# Nanobody swaps against a DUF1971 domain-containing protein

The target is a DUF1971 domain-containing protein from uncultured Tateyamaria sp.

Target sequence: MPATRSLPNGVEKYAESPLFAAGKVPESLQKSHSTKSGTYARLVVTAGQVQYFLVGESTRVATINVGDTFVILPMEKHFVQVTDDAEFYLEFCR

Starting nanobody, numbered sequentially along the chain: QVQLVETGGGLVQPGGSLRLSCTASGFTDEPALMTWYRQAPGKQRELVAVIIIVFDVINYTDSVRGRFTISRDNTKNMVYLQMNSLKPEDTAVYYCNVGNESSWGQGTQVTVSS

Predicted structure:
């Protein structure tokens, strides 16, 4: 996993998802999927932990703790797994 | 200027069904998400269902999961909420929202009573 990922200059939040709580995370987020072309997202953890799995030739993992944010790049294939106490939401940026 | 018009509400008996529609206009870009909210008298507006368009993800609040279905028409600015197995607790004014727009439509009243 790249050590740090940040939004490019000029890319700003334009929307947020509702809060996802543990046990209520949509199954589709826990299966491999990607964002659309031209859209960045930030994963914001408010409780517990979220693991972000980057799908490619080999699967790479980032662990995201409370107070951390994680940038999801456009068209990046990924899925998430969460701890029992996890809560998070997504910020959509472009 | 995004404009939202909700239709399809009405009076139904418990166990009945309704299909709500939302026409959304005034977009300059495709929205990130589309949502349905509801507000019962004396209560705060609450989330019912969401489509996260950019991730192709759908989610529901627990009280409606398995009974309600959110959908949209990609070629039209339409969002739908199919409501089955309606209960008196579902009585509320239902609102759609597109993106995180601060402007709301007038909503559509759903009343479930025996």
């Amino acid at each position: 996993m790249p050590a740090t990922r940040s939004l490019p200059n000029g890319v700003e939040k334009y929307a947020e998802s509702p809060l996802f709580a543990a046990g209520k995370v949509p199954e589709s987020l826990q299966k491999s999927h990607s964002t659309k072309s031209g859209t960045y997202a930030r994963l914001v953890v408010t409780a517990g932990q979220v693991q972000y799995f980057l799908v490619g030739e080999s699967t790479r993992v980032a662990t995201i703790n409370v107070g951390d944010t994680f940038v999801i790049l456009p068209m990046e294939k990924h899925f998430v797994q969460v701890t029992d106490d996890a809560e998070f939401y997504l910020e959509f940026c472009r | 200027q995004v404009q939202l018009v909700e239709t399809g509400g009405g009076l139904v008996q418990p166990g009945g069904s309704l299909r709500l529609s939302c026409t959304a206009s005034g977009f300059t870009d495709e929205p990130a998400l589309m949502t349905w909210y509801r507000q019962a008298p004396g209560k705060q507006r609450e989330l019912v269902a969401v489509i996260i368009i950019v991730f192709d993800v759908i989610n529901y609040t627990d009280s409606v999961r398995g009974r309600f279905t959110i959908s949209r028409d990609n070629t039209k600015n339409m969002v739908y909420l199919q409501m089955n197995s309606l209960k008196p607790e579902d009585t509320a004014v239902y609102y759609c929202n597109v993106g995180n727009e601060s402007s709301w439509g007038q909503g559509t009243q759903v009343t479930v009573s025996s």

All structures and outcomes here are computed predictions, not laboratory measurements.

## The CDR loops and the target's Tyr14–Pro18 stretch

The first design pairs I52V in CDR2 with N100F in CDR3, for a large predicted loss. In the starting nanobody, our baseline, Ile52 rests against target Phe20 and Phe92, while Asn100 meets target Ala15 and hydrogen-bonds to the Glu16 backbone. The variant cannot be placed reliably on the target, and neither swap can be blamed alone.

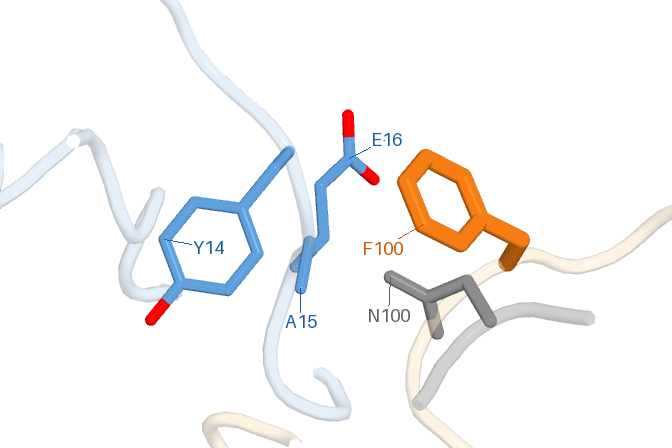
N100F beside target Tyr14, Ala15 and Glu16, with the old side chain gray, the new one orange and target residues blue. Each close-up shows one of several predicted models, with close polar atoms joined by dashes; the text follows the consensus of the predictions, so the two can differ.

E30D in CDR1 with N59D in CDR2 gives a predicted gain and becomes the baseline. The shorter Asp30 gives up a salt bridge to target Lys36 and a backbone hydrogen bond to Arg94, which it now only grazes. Binder position 59 keeps target Pro26 but loses Phe20. Elsewhere, binder Leu33 settles against target Glu16, Ser17 and Phe92, while binder Asn100 loses its contacts and Asp62 stops leaning on target Lys24. The new Leu33 packing may outweigh these losses.

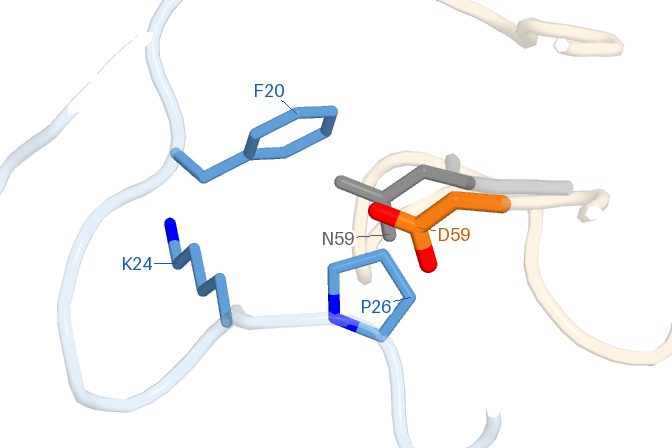
N59D with target Phe20, Lys24 and Pro26.

L33N, in CDR1, is a predicted loss. Asparagine trades leucine's packing against target Glu16, Ser17 and Phe92 for a hydrogen bond to the Glu16 backbone, and binder Val57 leaves target Leu29. The polar bond seems a poor substitute for nonpolar contact beside an aromatic ring.

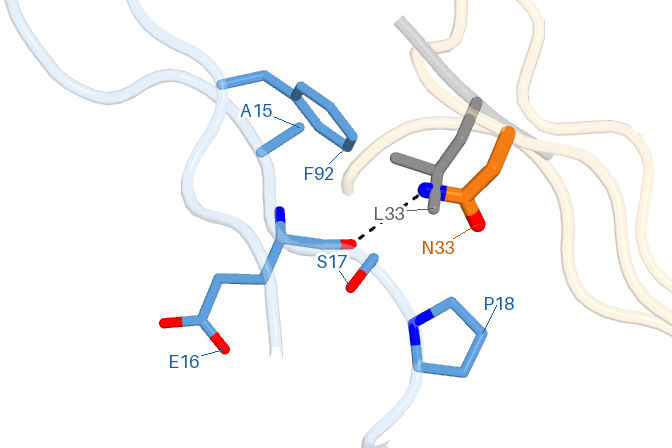
L33N near target Glu16, Ser17 and Phe92.

Combining L33W with I52L brings a large predicted loss. Baseline Leu33 and Ile52 both touch target Phe92, so the swaps reshape neighboring parts of one patch. No dependable arrangement emerges to show what each does.

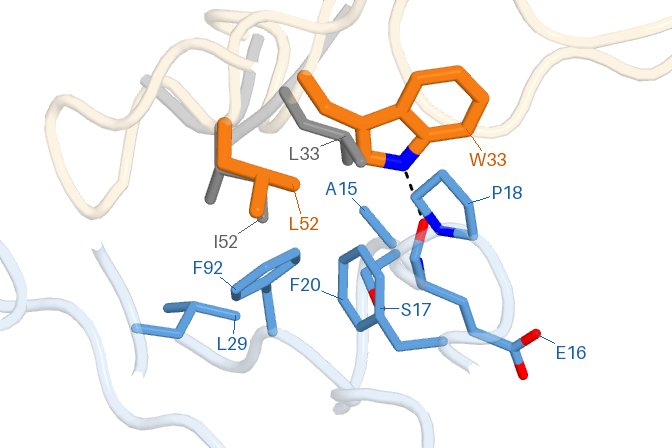
L33W and I52L with target Glu16, Ser17, Phe20 and Phe92.

A predicted loss follows G99P in CDR3. Binder Gly99 forms a backbone-to-backbone hydrogen bond with target Glu16, whereas proline only brushes that residue. Proline has no amide hydrogen and restricts the backbone, either of which could break the pairing. New contacts from binder Asn100 to target Tyr14 and Ala15 apparently do not compensate.

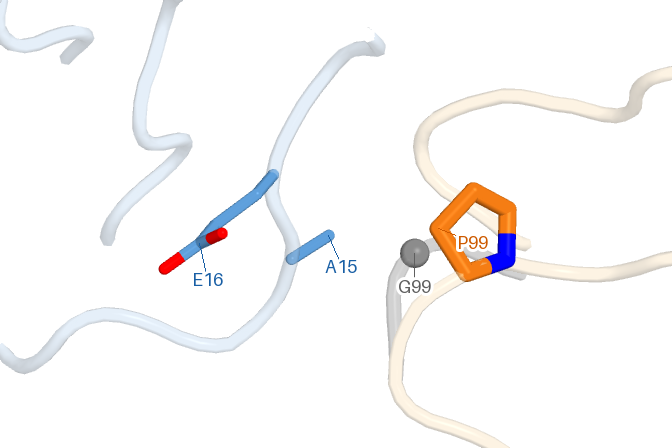
G99P beside target Ala15 and Glu16.

A32L in CDR1 and G99H together produce a large predicted loss. In the baseline, the small Ala32 sits against target Tyr14 and Phe92, and Gly99 pairs with the target backbone. Added bulk could crowd either site, but the modelled complex is too uncertain to tell.

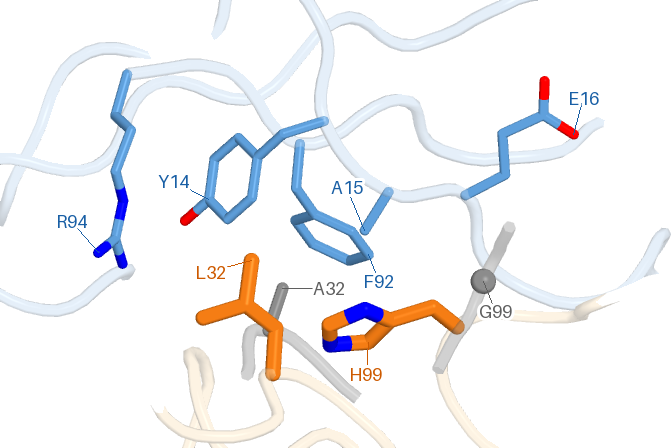
A32L and G99H with target Tyr14, Glu16 and Phe92.

## CDR2, CDR1 and the surface around target Phe92

F55L, in CDR2, leaves the prediction essentially unchanged, so the baseline stays. Binder Phe55 reaches target Leu29, His33, Thr35, His78, Leu90 and Phe92, while leucine keeps only Thr35 and Phe92. The ring's wider reach appears dispensable when another hydrophobic side chain replaces it.

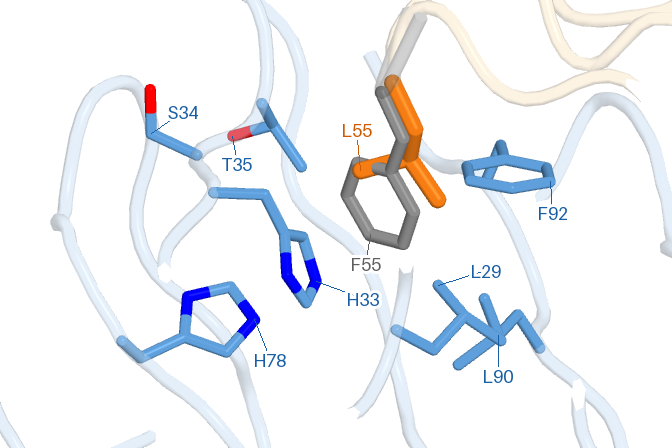
F55L among target Leu29, His33, Thr35, His78, Leu90 and Phe92.

F55M yields a predicted gain and is carried forward. Methionine retains target His33, Thr35, Leu90 and Phe92 but drops Leu29 and His78. Binder Ile52 loses target Phe20, and binder Arg72 no longer sits near the similarly charged target Lys36. A flexible nonpolar chain may fit better than a rigid ring, and reduced repulsion may also help.

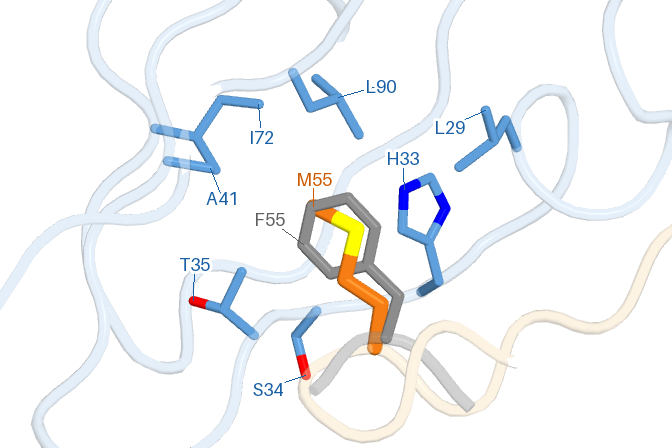
F55M among target Leu29, His33, Thr35 and Leu90.

With M55N and V57F, both in CDR2, the result is a large predicted loss. Baseline Met55 lies in a partly hydrophobic patch, and Val57 against target Ser28 and Leu29 in a helix. Polarity at the first site or bulk at the second could be responsible, but there is no trustworthy pose to inspect.

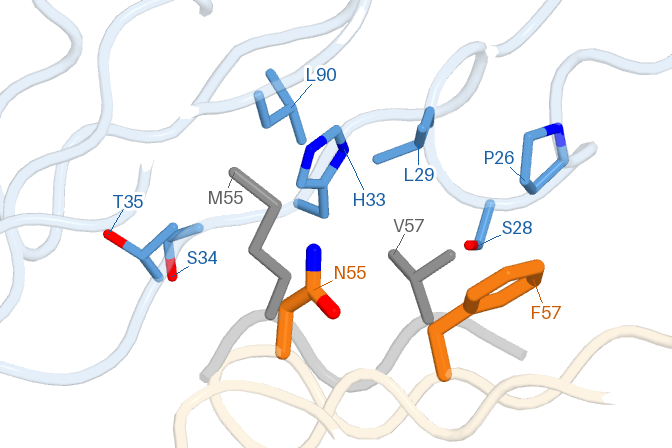
M55N and V57F with target Ser28, Leu29, His33 and Thr35.

The CDR2 swap V54S comes out as a predicted loss. Serine preserves the backbone pairing with target Lys36 but loses valine's contact with target Thr39 and Phe92. This suggests that the side chain contributes alongside the backbone.

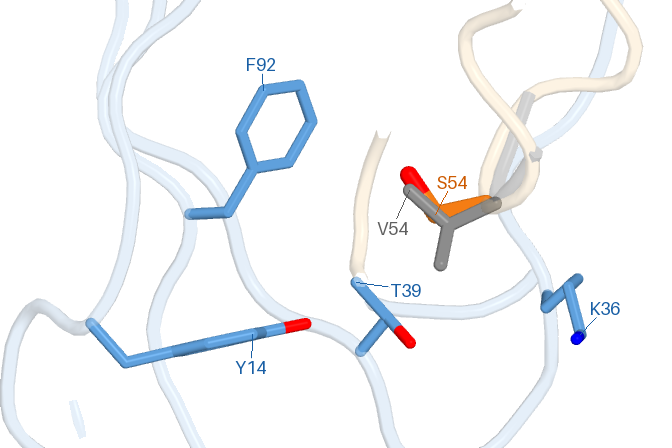
V54S near target Lys36, Thr39 and Phe92.

L33W on its own causes a large predicted loss. Leucine fits against target Glu16, Ser17 and Phe92, while the tryptophan design finds no convincing placement. The indole is probably too large here, and could have been enough to undermine the earlier design with I52L.

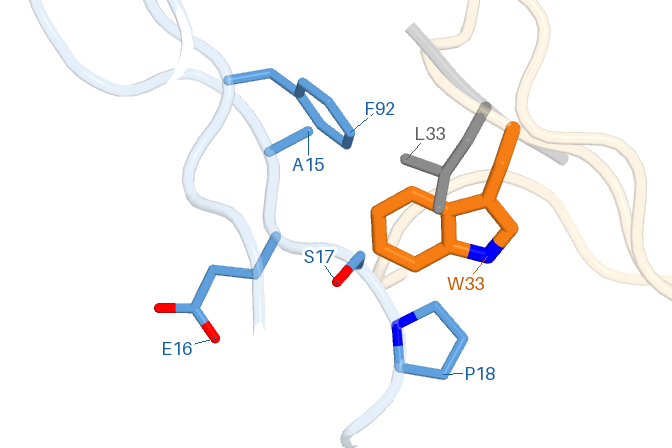
L33W beside target Glu16, Ser17, Pro18 and Phe92.

V54T registers a predicted loss. Threonine keeps both the backbone bond to target Lys36 and the contacts with Thr39 and Phe92, so the contacts do not explain the result. Taken with serine, it suggests that a hydroxyl is costly where valine offers only hydrocarbon.

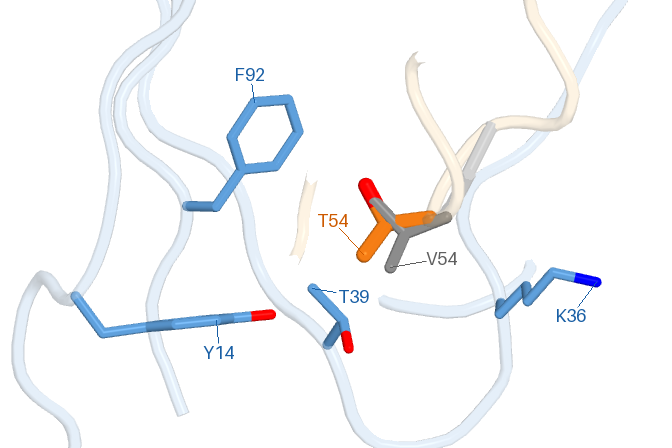
V54T near target Lys36, Thr39 and Phe92.

## CDR3, CDR2 and the target from Ala15 to Lys36

G99N with N100G makes a predicted gain, and both swaps join the baseline. Binder Asn99 keeps the backbone pairing with target Glu16 that proline lost, and adds contact with Ala15. Binder Asn100 has no consistent partner before the swap, and its glycine replacement just skims target Glu16. The benefit could come from the added contact, a more flexible loop, or both.

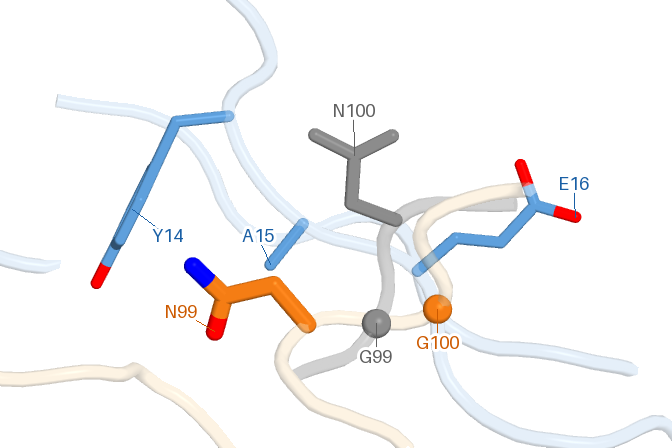
G99N and N100G alongside target Tyr14, Ala15 and Glu16.

A predicted gain comes with I52W, which is also kept. Where isoleucine touches only target Phe92, tryptophan spans Ser17, Phe20, Leu29 and Phe92, plausibly filling a broad, largely hydrophobic hollow. Its neighbors adjust: binder Tyr37 takes over target Pro18 from binder Thr35 and Val50, and binder Leu33 loses target Glu16. Binder Met55 reaches target Leu29, and binder Asp56 gains a salt bridge to target Lys36.

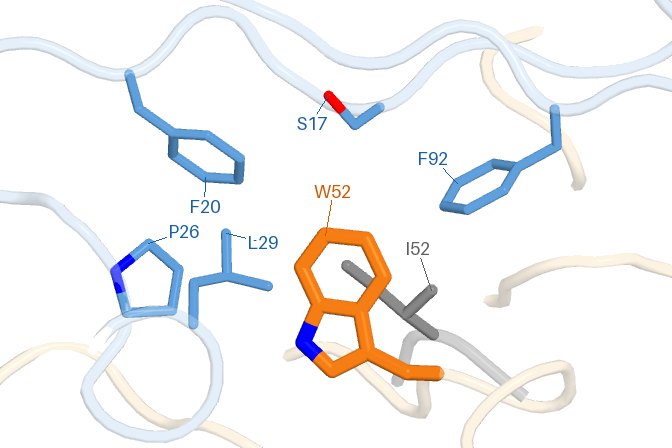
I52W among target Ser17, Phe20, Leu29 and Phe92.

M55Q results in a predicted loss. Methionine contacts target Leu29, His33 and Thr35, but glutamine holds only Thr35, and binder Asp59 loses its hydrogen bond to the target Glu27 backbone. Because the two side chains are similar in length, the polar amide is the likely problem.

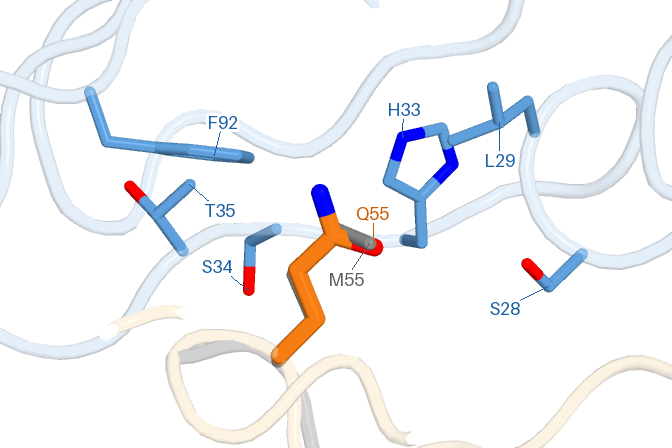
M55Q with target Leu29, His33 and Thr35.

## CDR1 and the target strands

The CDR1 pair D29G and A32V gives a large predicted loss. Binder position 29 only grazes target Arg94 before and after, and Val32 meets target Tyr14 and Phe92 just as alanine does. These contacts leave the loss unexplained, though crowding by valine or loosening of the loop by glycine is possible.

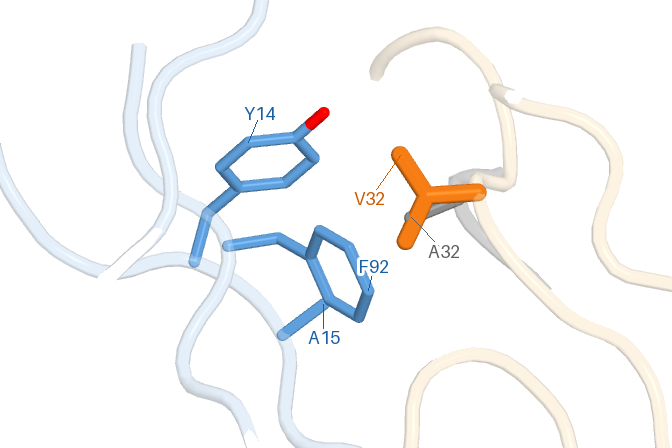
A32V near target Tyr14, Ala15 and Phe92.

D30L is about neutral in the prediction and is not adopted. Binder Asp30 makes only glancing contact with target Tyr14 and Arg94. Leu30 hydrogen-bonds to Arg94 through its backbone, and binder Asp56 adds packing against target Lys36. Tolerating such different residues suggests that this side chain matters little to the current interface.

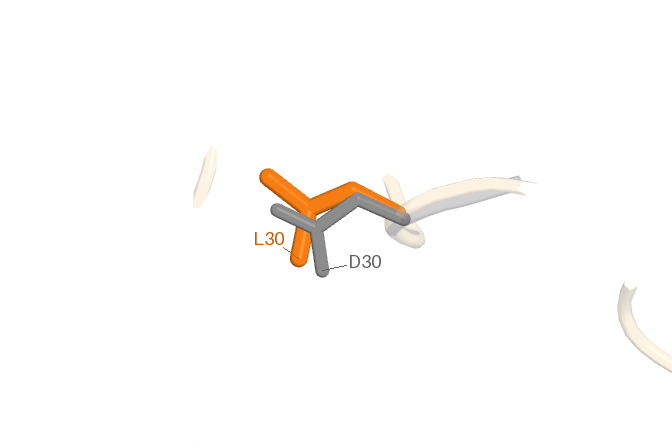
D30L, with no target residue close enough to be drawn.

For L33G, the predicted loss is large. Removing the side chain erases its contacts with target Ser17 and Phe92. Binder Met55 also leaves target His33, and binder Asp59 loses its packing against target Ser28, so leucine may help seat CDR2 as well as its own loop.

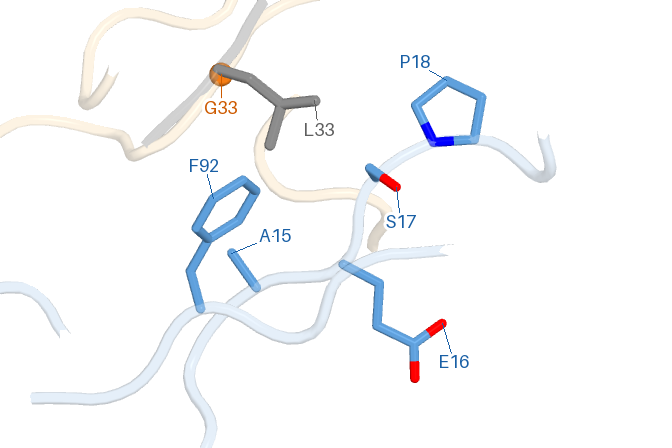
L33G beside target Ser17, Pro18 and Phe92.

L33W combined with I58H in CDR2 leads to a large predicted loss. Binder position 58 stays at the fringe of target Ser28. Trp33 keeps target Ser17 and Phe92 and adds Pro18 and a hydrogen bond to the Glu16 backbone. However, binder framework residues Tyr37 and Leu47 lose Pro18, and binder Asn99 loses its backbone pairing. Tryptophan seems to gain contacts by displacing its neighbors, consistent with its loss alone, although His58 may contribute.

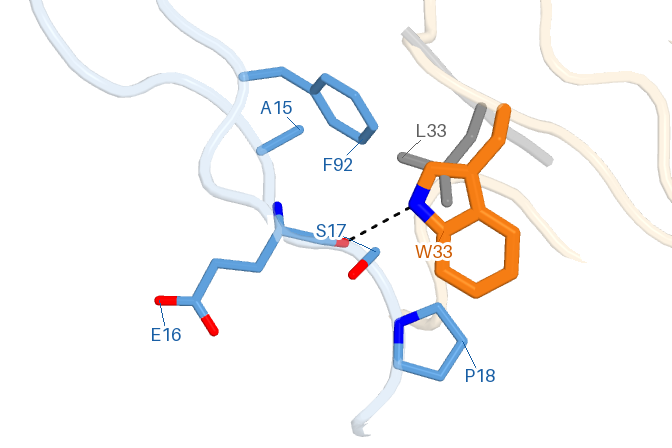
L33W with target Glu16, Ser17, Pro18 and Phe92.

## The whole interface

The best design overall is the baseline established by I52W. It carries E30D, I52W, F55M, N59D, G99N and N100G, and shows a large predicted gain over the start, with a confidently modelled interface.

Final sequence: QVQLVETGGGLVQPGGSLRLSCTASGFTDDPALMTWYRQAPGKQRELVAVIWIVMDVIDYTDSVRGRFTISRDNTKNMVYLQMNSLKPEDTAVYYCNVNGESSWGQGTQVTVSS

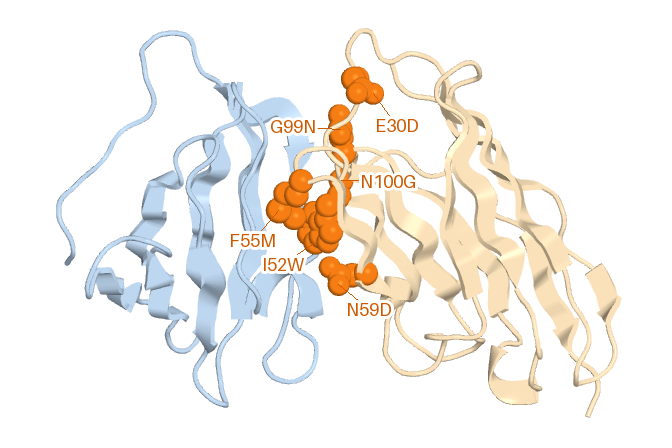
The final complex, with the target pale blue, the binder pale orange and side chains that differ from the start as orange spheres.

The predictions favor a hydrophobic cluster around target Phe92 and Leu29, with each binder side chain sized to its site. Position 52 benefits from tryptophan, while position 33 prefers leucine to glycine, asparagine or tryptophan. Valine suits position 54, and flexible methionine does best at 55. Alanine fits at 32, although larger residues there are tested only alongside other swaps.

Around this cluster, the favored design pairs backbones, binder Val54 with target Lys36 and binder Asn99 with target Glu16. Binder Asp56 complements the charge of Lys36, Asp59 hydrogen-bonds to the target helix at Glu27 and Ser28, and framework Tyr37 and Leu47 cover target Pro18.

The predictions argue against polar side chains at binder positions 33, 54 and 55, proline at 99, and a large change of size in either direction at 33. They favor added contact where it leaves the hydrophobic cluster and both backbone pairings intact.